Mutations in a minibinder directed at a Myxococcus protein

The target is an ABM domain-containing protein from Myxococcus.

Target sequence: MAVMVMVKLRSQSEYDAVARELVRRGVTSTALLSHVSAATDEGFLVVDIWPSRQAWEQFVSSKLEPCMKAVPGIARPEVRIFEAYNVGWPGRMAEAEEQPQAH

Starting binder sequence: GFEELAGEIPRVVRDPENRERVADFWQMVQAFLEYLRDSGRVPASRIRRLKARIRVEYLRLRRRLRDERERRFAERLYRAAMAEIDALQ

In silico complex, binder last:
Amino acid sequence: MAVMVMVKLRSQSEYDAVARELVRRGVTSTALLSHVSAATDEGFLVVDIWPSRQAWEQFVSSKLEPCMKAVPGIARPEVRIFEAYNVGWPGRMAEAEEQPQAH
Amino acid sequence: GFEELAGEIPRVVRDPENRERVADFWQMVQAFLEYLRDSGRVPASRIRRLKARIRVEYLRLRRRLRDERERRFAERLYRAAMAEIDALQ
């Protein structure tokens, strides 16, 4: 089951610092399906789509958490995970999506 | 099959940095395969996009692998990945 992962960071500076560490470490081939981030009135919000909770947790343990530990003063982000009801894909949004049958 | 090829990575890819890259590629594909198996009917457009993603990442991986043995192994991974996806359709 695909998941929507919401990560709340304190600021864009924290987001940028972690992103720089991911680049410095050469993190490339991930199972990440979609990534959006934005400033909010509460800080900085990341919304990811992953193909499963397990794929997200594997990325956290093997890549993300080590990168965050390398950023001085970074706080542990608040993370919320939801099962995705529907996932759209770029480039075909004008067409009706085929409805997946969950069973 | 594709899943079993993970066991060959330490033997075939001796450079630790390249080993990590190949393992990351394997993990990405495995996650996509498990997603496709768990999701029931997946639209053909979504399958095509996942195949395109695997191809892009394979080409990036191949460019970083300078050793011919490592490149041939990456190609084996890619071909096995495509065969597994085709078998799900």

All structures and outcomes described here are computed predictions, and none has been measured.

Step 1 introduces E20→N and F25→E into the starting binder. Relative to that design, the pair is predicted to weaken association with the target. Binder E20 forms salt bridges with target R25 and K63, which neutral asparagine cannot replace, while position 25 only grazes target S29 in either form. The lost charge pairing is a plausible cause, although the mutations are not tested separately.

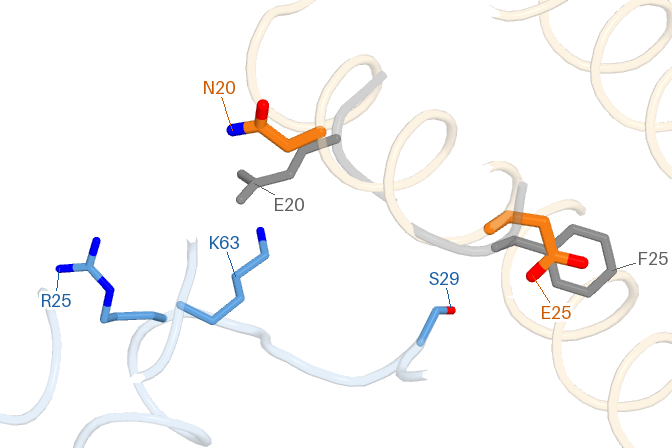
Binder E20→N and F25→E near target R25, S29 and K63, with old side chains gray, new ones orange and target residues blue. Only one of the repeated predictions is pictured each time, with dashes for its possible hydrogen bonds; some don't hold up in repeat predictions, and the text doesn't count them.

In step 2, the variant carrying M28→Q and P43→D is predicted to bind more weakly than the working design, still the starting sequence. Binder M28 rests against target S29, T30 and A31. Glutamine adds a hydrogen bond to the T30 backbone but leaves S29, and burying its amide may cost more than the bond returns. Binder position 43 makes no lasting contact either way.

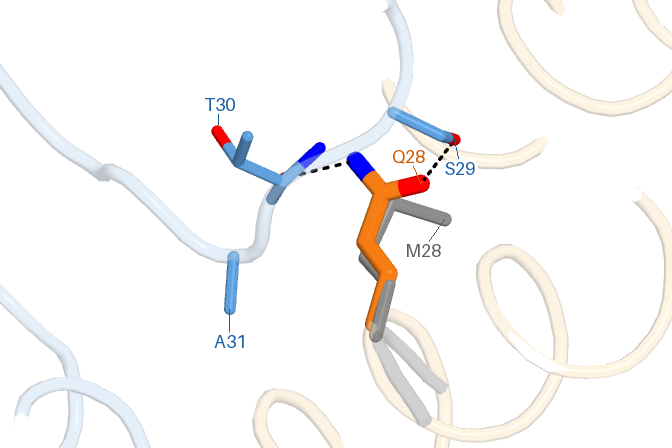
Binder M28→Q beside target S29, T30 and A31.

The computed effect of F25→D and D38→T in step 3 is a reduction in binding. Binder D25 gains a hydrogen bond to target S29, while position 38 still only brushes target M1. These contacts do not explain the decline, though both acidic replacements of F25 now accompany weaker predictions.

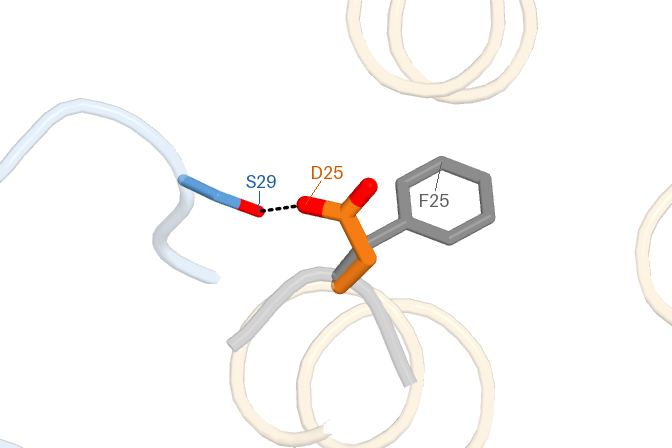
Binder F25→D beside target S29.

Step 4 combines R41→L and E57→L, which greatly weaken the predicted association. The variant has no reliably placed complex, so its contacts cannot be read. Binder R41 has no steady partner in the working design, whereas E57 hydrogen-bonds to target S29. Leucine cannot make that bond, but this need not be the cause.

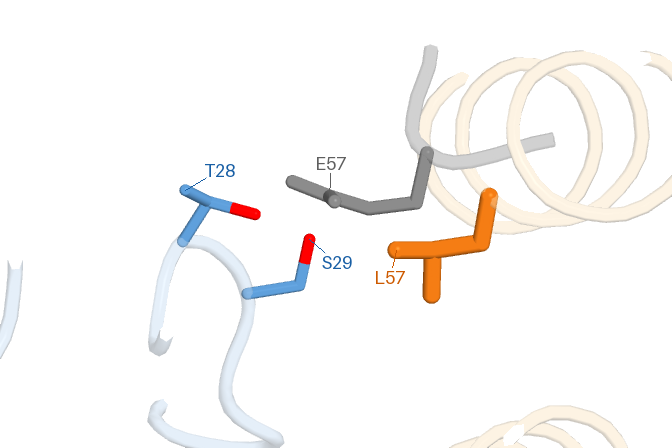
Binder E57→L near target T28 and S29.

With P43→F and E57→F in step 5, the variant and the working design are expected to bind about equally, and the mutations are not kept. Binder F57 trades the hydrogen bond for packing against target T28 and S29, and binder R53 shifts a backbone hydrogen bond from target T30 to L33. F43 finds no stable partner. A polar residue at 57 thus appears dispensable, perhaps when a broad ring compensates.

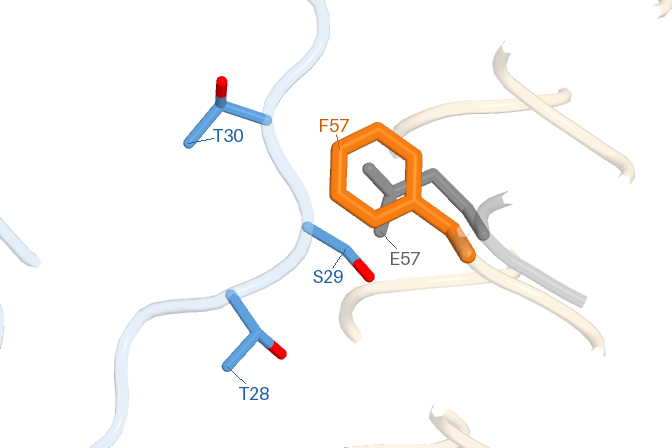
Binder E57→F near target T28, S29 and T30.

The modelled effect of F32→Y and R49→F in step 6 is roughly neutral. Binder Y32 retains contact with target A31 and L33 and also reaches P51, while F49 lies against target W89 and P90 as the arginine does. Binder Q27 gains a hydrogen bond to target Q58. Both mutated sites seem to accept these rings, without a net benefit.

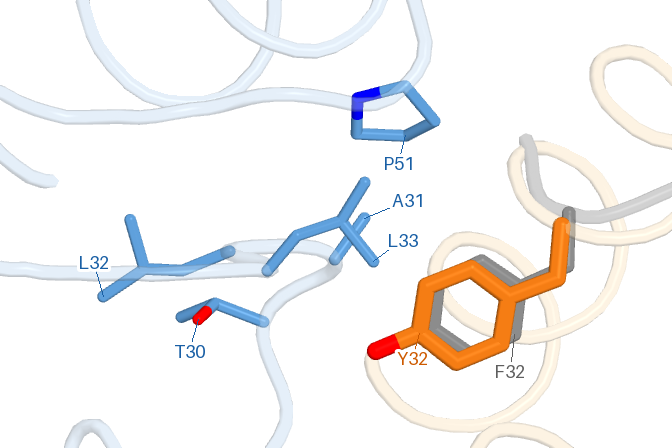
Binder F32→Y among target T30, A31, L32, L33 and P51.

In step 7, Q27→N and M28→Y are predicted to weaken association sharply. In the working design, binder Q27 leans on target Q58 and M28 covers target S29 to A31; the variant cannot be positioned with confidence. A rigid ring may fit poorly where flexible methionine sits, although the shorter side chain at 27 could also contribute.

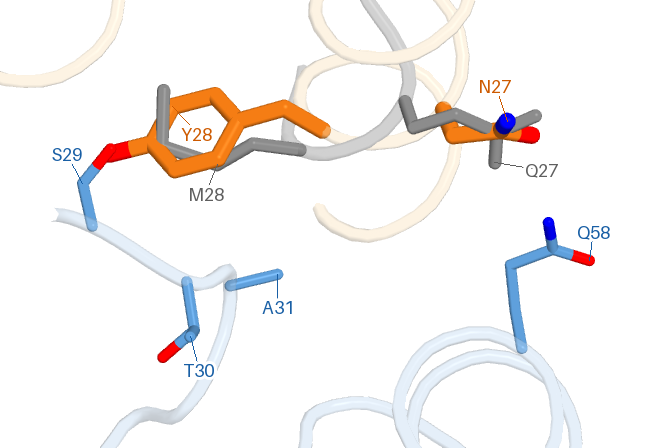
Binder Q27→N and M28→Y near target S29, T30, A31 and Q58.

The step 8 variant, with N18→D and R41→P, is predicted to bind about as well as the working design. Neither binder position contacts the target steadily before or after. The loop apparently tolerates losing R41, so that loss alone is unlikely to explain step 4.

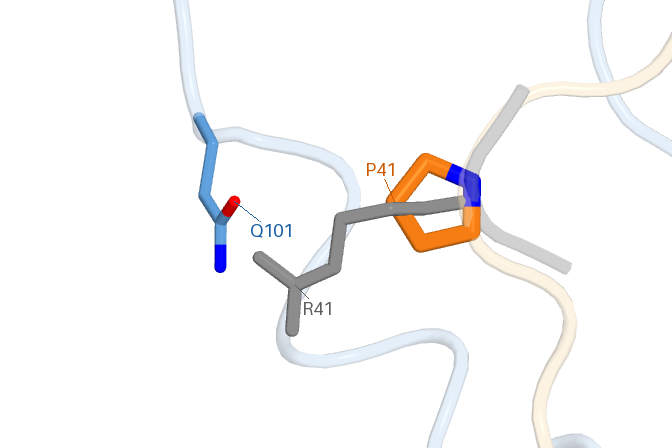
Binder R41→P with target Q101.

In step 9, the computed effect of F25→Y and R48→H is close to neutral. Binder Y25 skims target S29 just as phenylalanine does, and position 48 has no persistent contact in either form. A ring of similar size seems acceptable at 25.

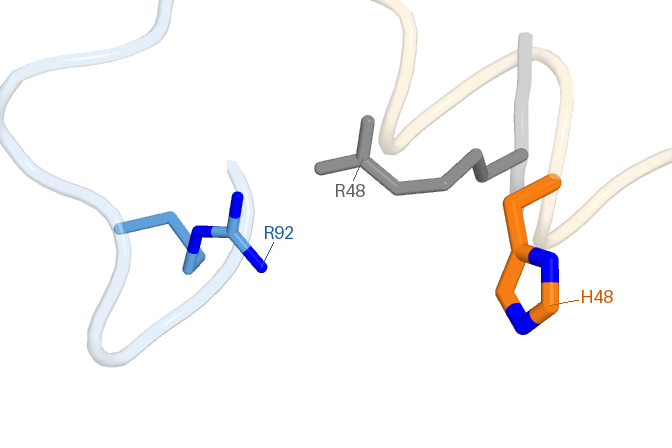
Binder R48→H with target R92.

Step 10 pairs R49→Y with E57→D and strengthens the predicted association, so this variant becomes the working design. Binder Y49 keeps the packing against target W89 and P90 and adds a hydrogen bond to the backbone of target L33. The shorter D57 preserves the bond to target S29, and binder L50 now meets W89. Since phenylalanine at 49 brings no net gain in step 6, the tyrosine hydroxyl is a likely contributor, though D57 may share the credit.

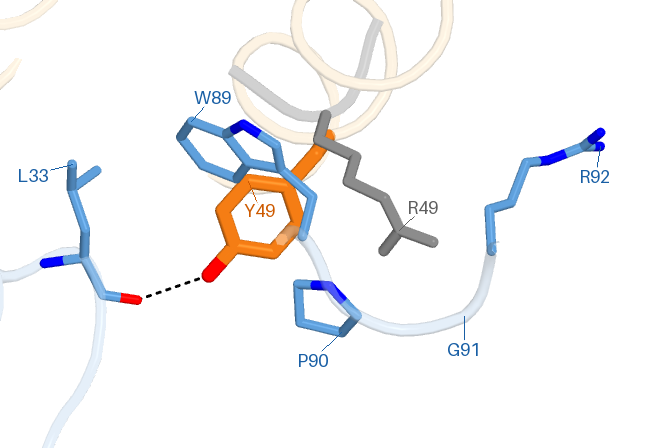
Binder R49→Y among target L33, W89, P90, G91 and R92.

Carrying S45→V and R46→K, the step 11 variant is expected to bind much like the new working design and is set aside. Binder K46 reproduces the arginine's packing on target W89 and its hydrogen bond to the V87 backbone, as suits another long, basic side chain. Binder position 45 has no firm contact, and L50 loses touch with W89.

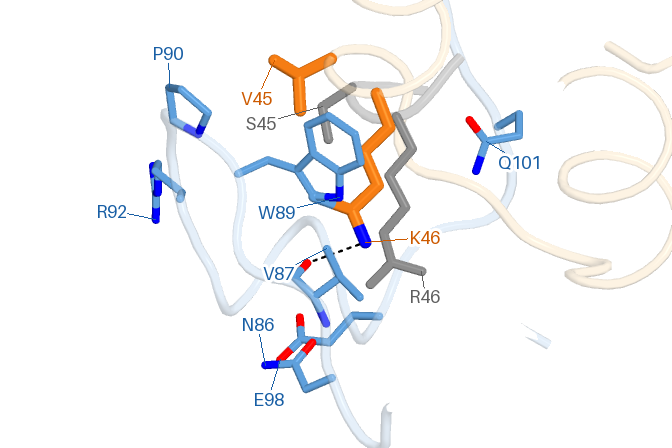
Binder S45→V and R46→K near target V87, W89, P90 and R92.

The predicted effect of E20→K and Y49→F in step 12 is a reduction in binding. Reversing the charge at binder position 20 removes the salt bridge to target K63. Without the hydroxyl, binder F49 loses the bond to target L33 and also its packing on W89 and P90. Either loss could account for the result, which agrees with steps 1 and 10.

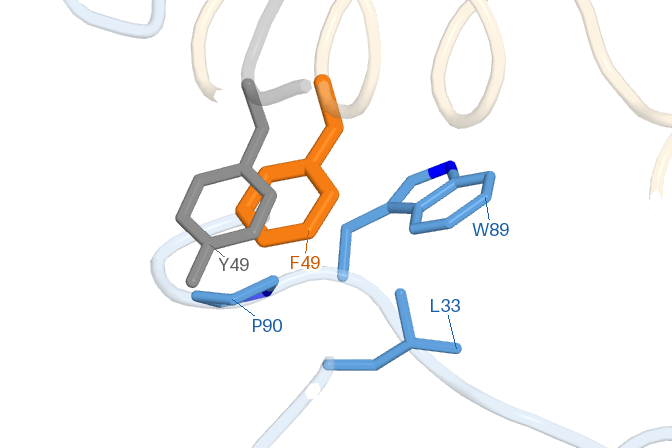
Binder Y49→F near target L33, W89 and P90.

In step 13, R21→K and P43→L strengthen the modelled association, and both are carried forward. Binder K21 donates a hydrogen bond to the backbone of target G26, where the arginine has no steady contact. L43 shows no lasting partner in this model, and binder R46 loses its bond to target V87. The new lysine contact may explain the gain, but an effect of leucine on the loop cannot be excluded.

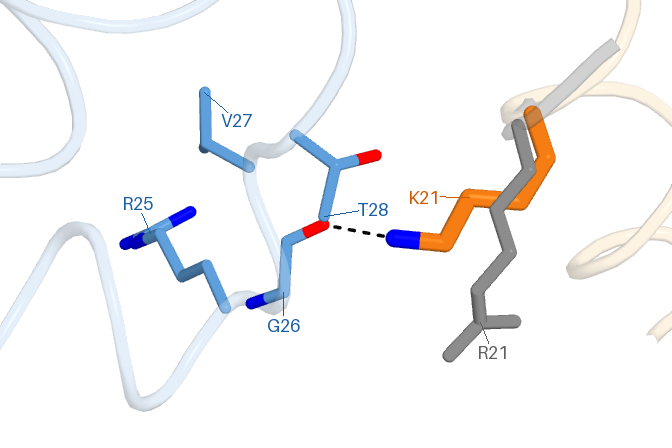
Binder R21→K beside target R25, G26, V27 and T28.

With F25→W and D57→E, the step 14 variant is predicted to bind far more weakly than the working design. No dependable binding arrangement emerges. Beforehand, binder F25 lightly touches target S29 and D57 hydrogen-bonds to it. Glutamate makes that same bond in the starting design, so suspicion falls more on the bulky tryptophan, or on crowding by the two together.

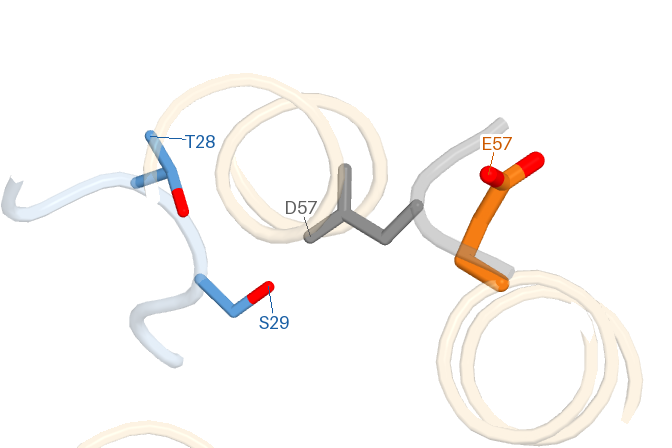
Binder D57→E near target T28 and S29, with the variant superimposed on the earlier design's pose.

The computed effect of Y35→F and S45→P in step 15 is approximately neutral, and neither is retained. Binder F35 keeps the packing against target P51 and W89 and extends to A2, while P45 gives up a marginal contact with target P90. The ring at 35 probably matters more than its hydroxyl.

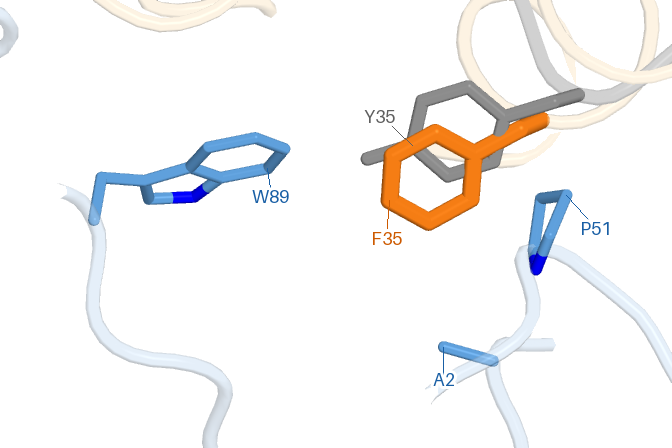
Binder Y35→F among target A2, P51 and W89.

Step 16 introduces A31→I and R46→K, which strengthen the predicted association and enter the working design. Alanine at binder position 31 scarcely reaches target A31, P51 and A55, whereas isoleucine packs against this nonpolar patch. Nearby, binder F32 gains contact with target P51, and Y35 with target A2 and L33. K46 stays on target W89, though binder L50 leaves it. Given the neutral result with K46 in step 11, better filling of the patch is the likelier cause.

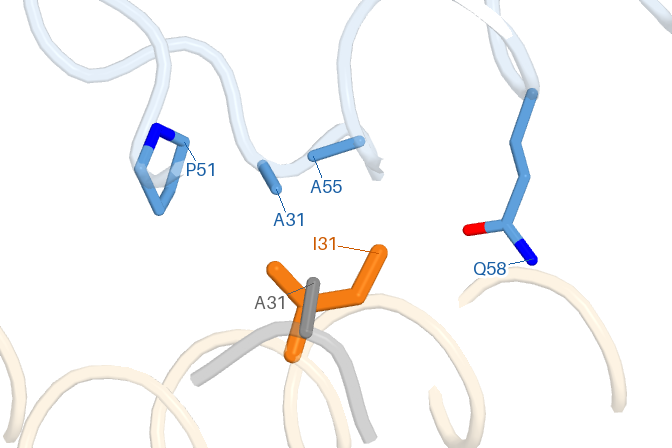
Binder A31→I facing target A31, P51, A55 and Q58.

In step 17, the variant with K46→M and R53→Q is predicted to bind much more weakly than the working design. Binder M46 still lies against target W89. R53, however, hydrogen-bonds to the backbone of target T30 and L32, and the shorter glutamine only grazes L32. Binder Y35 also loses contact with target L33. The arginine's reach and hydrogen-bond donors appear important, although the charge lost at 46 may contribute.

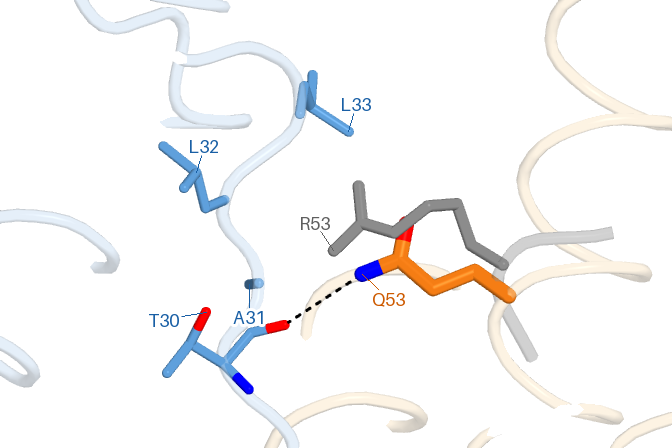
Binder R53→Q beside target T30, A31, L32 and L33.

The modelled effect of A44→R and L77→I in step 18 is essentially neutral. Binder position 44 hydrogen-bonds to target E95 through its backbone, which arginine does as well as alanine. Binder position 77 has no stable contact with the target in either form.

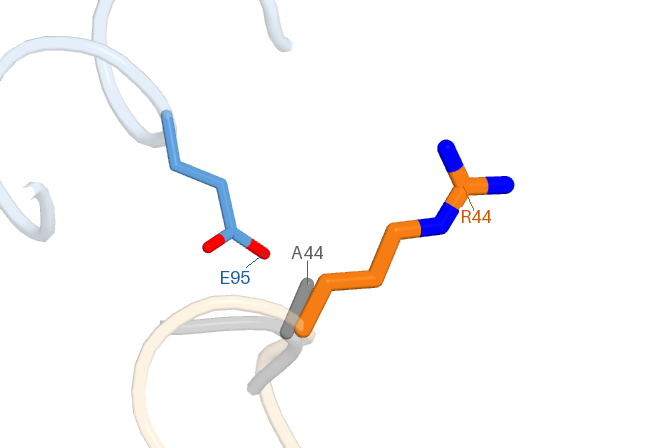
Binder A44→R beside target E95.

In step 19, D38→E and L43→P weaken the predicted association. In the working design, binder L43 now rests against target E97, a contact that proline loses. E38 only brushes target M1, and new packing of binder S45 on target E95 apparently does not compensate. This suggests that leucine contributes to the gain in step 13.

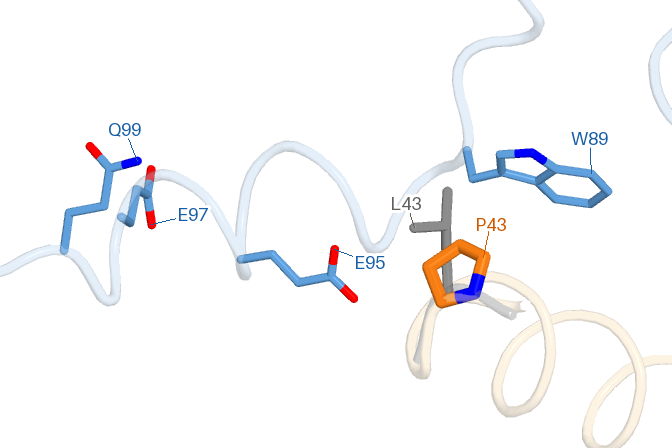
Binder L43→P near target W89, E95, E97 and Q99.

The best design overall is that of step 16, which carries R21→K, A31→I, P43→L, R46→K, R49→Y and E57→D. It is predicted to bind far better than the starting design, with a confidently modelled interface.

Final binder sequence: GFEELAGEIPRVVRDPENREKVADFWQMVQIFLEYLRDSGRVLASKIRYLKARIRVDYLRLRRRLRDERERRFAERLYRAAMAEIDALQ

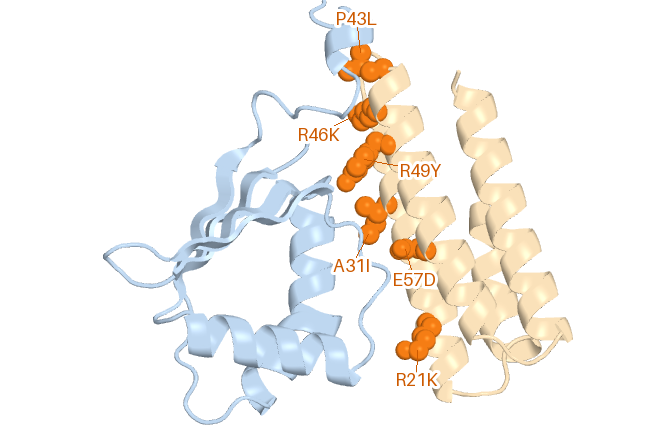
The final complex, with the target pale blue, the binder pale orange and side chains that differ from the start as orange spheres.

The predictions favor a nonpolar center on the binder's second helix: flexible M28 against target S29 and T30, branched I31 against target A31, P51 and A55, and aromatic rings at 32 and 35 around target P51. Toward the edge, they favor acidic residues at binder 20 and 24 opposite target K63, and lysine at 21 reaching the target G26 backbone.

On the third helix, the models favor side chains that bond to the target backbone, with binder R53 reaching T30 and L32, and Y49 reaching L33 while covering W89 and P90. A long basic residue at binder 46 suits target W89, and aspartate at 57 suits target S29. Binder L43 meets target E97, while binder positions 44, 45 and 48 engage target E95, although replacements there give no net change.

Because mutations come in pairs, the cautions are inferences. The predictions disfavor removing the acid at binder position 20, shortening R53, and placing an acid or tryptophan at 25, glutamine or tyrosine at 28, or leucine at 57. An added hydrogen bond alone does not ensure stronger predicted binding, and the gains here come where existing packing is largely preserved or extended.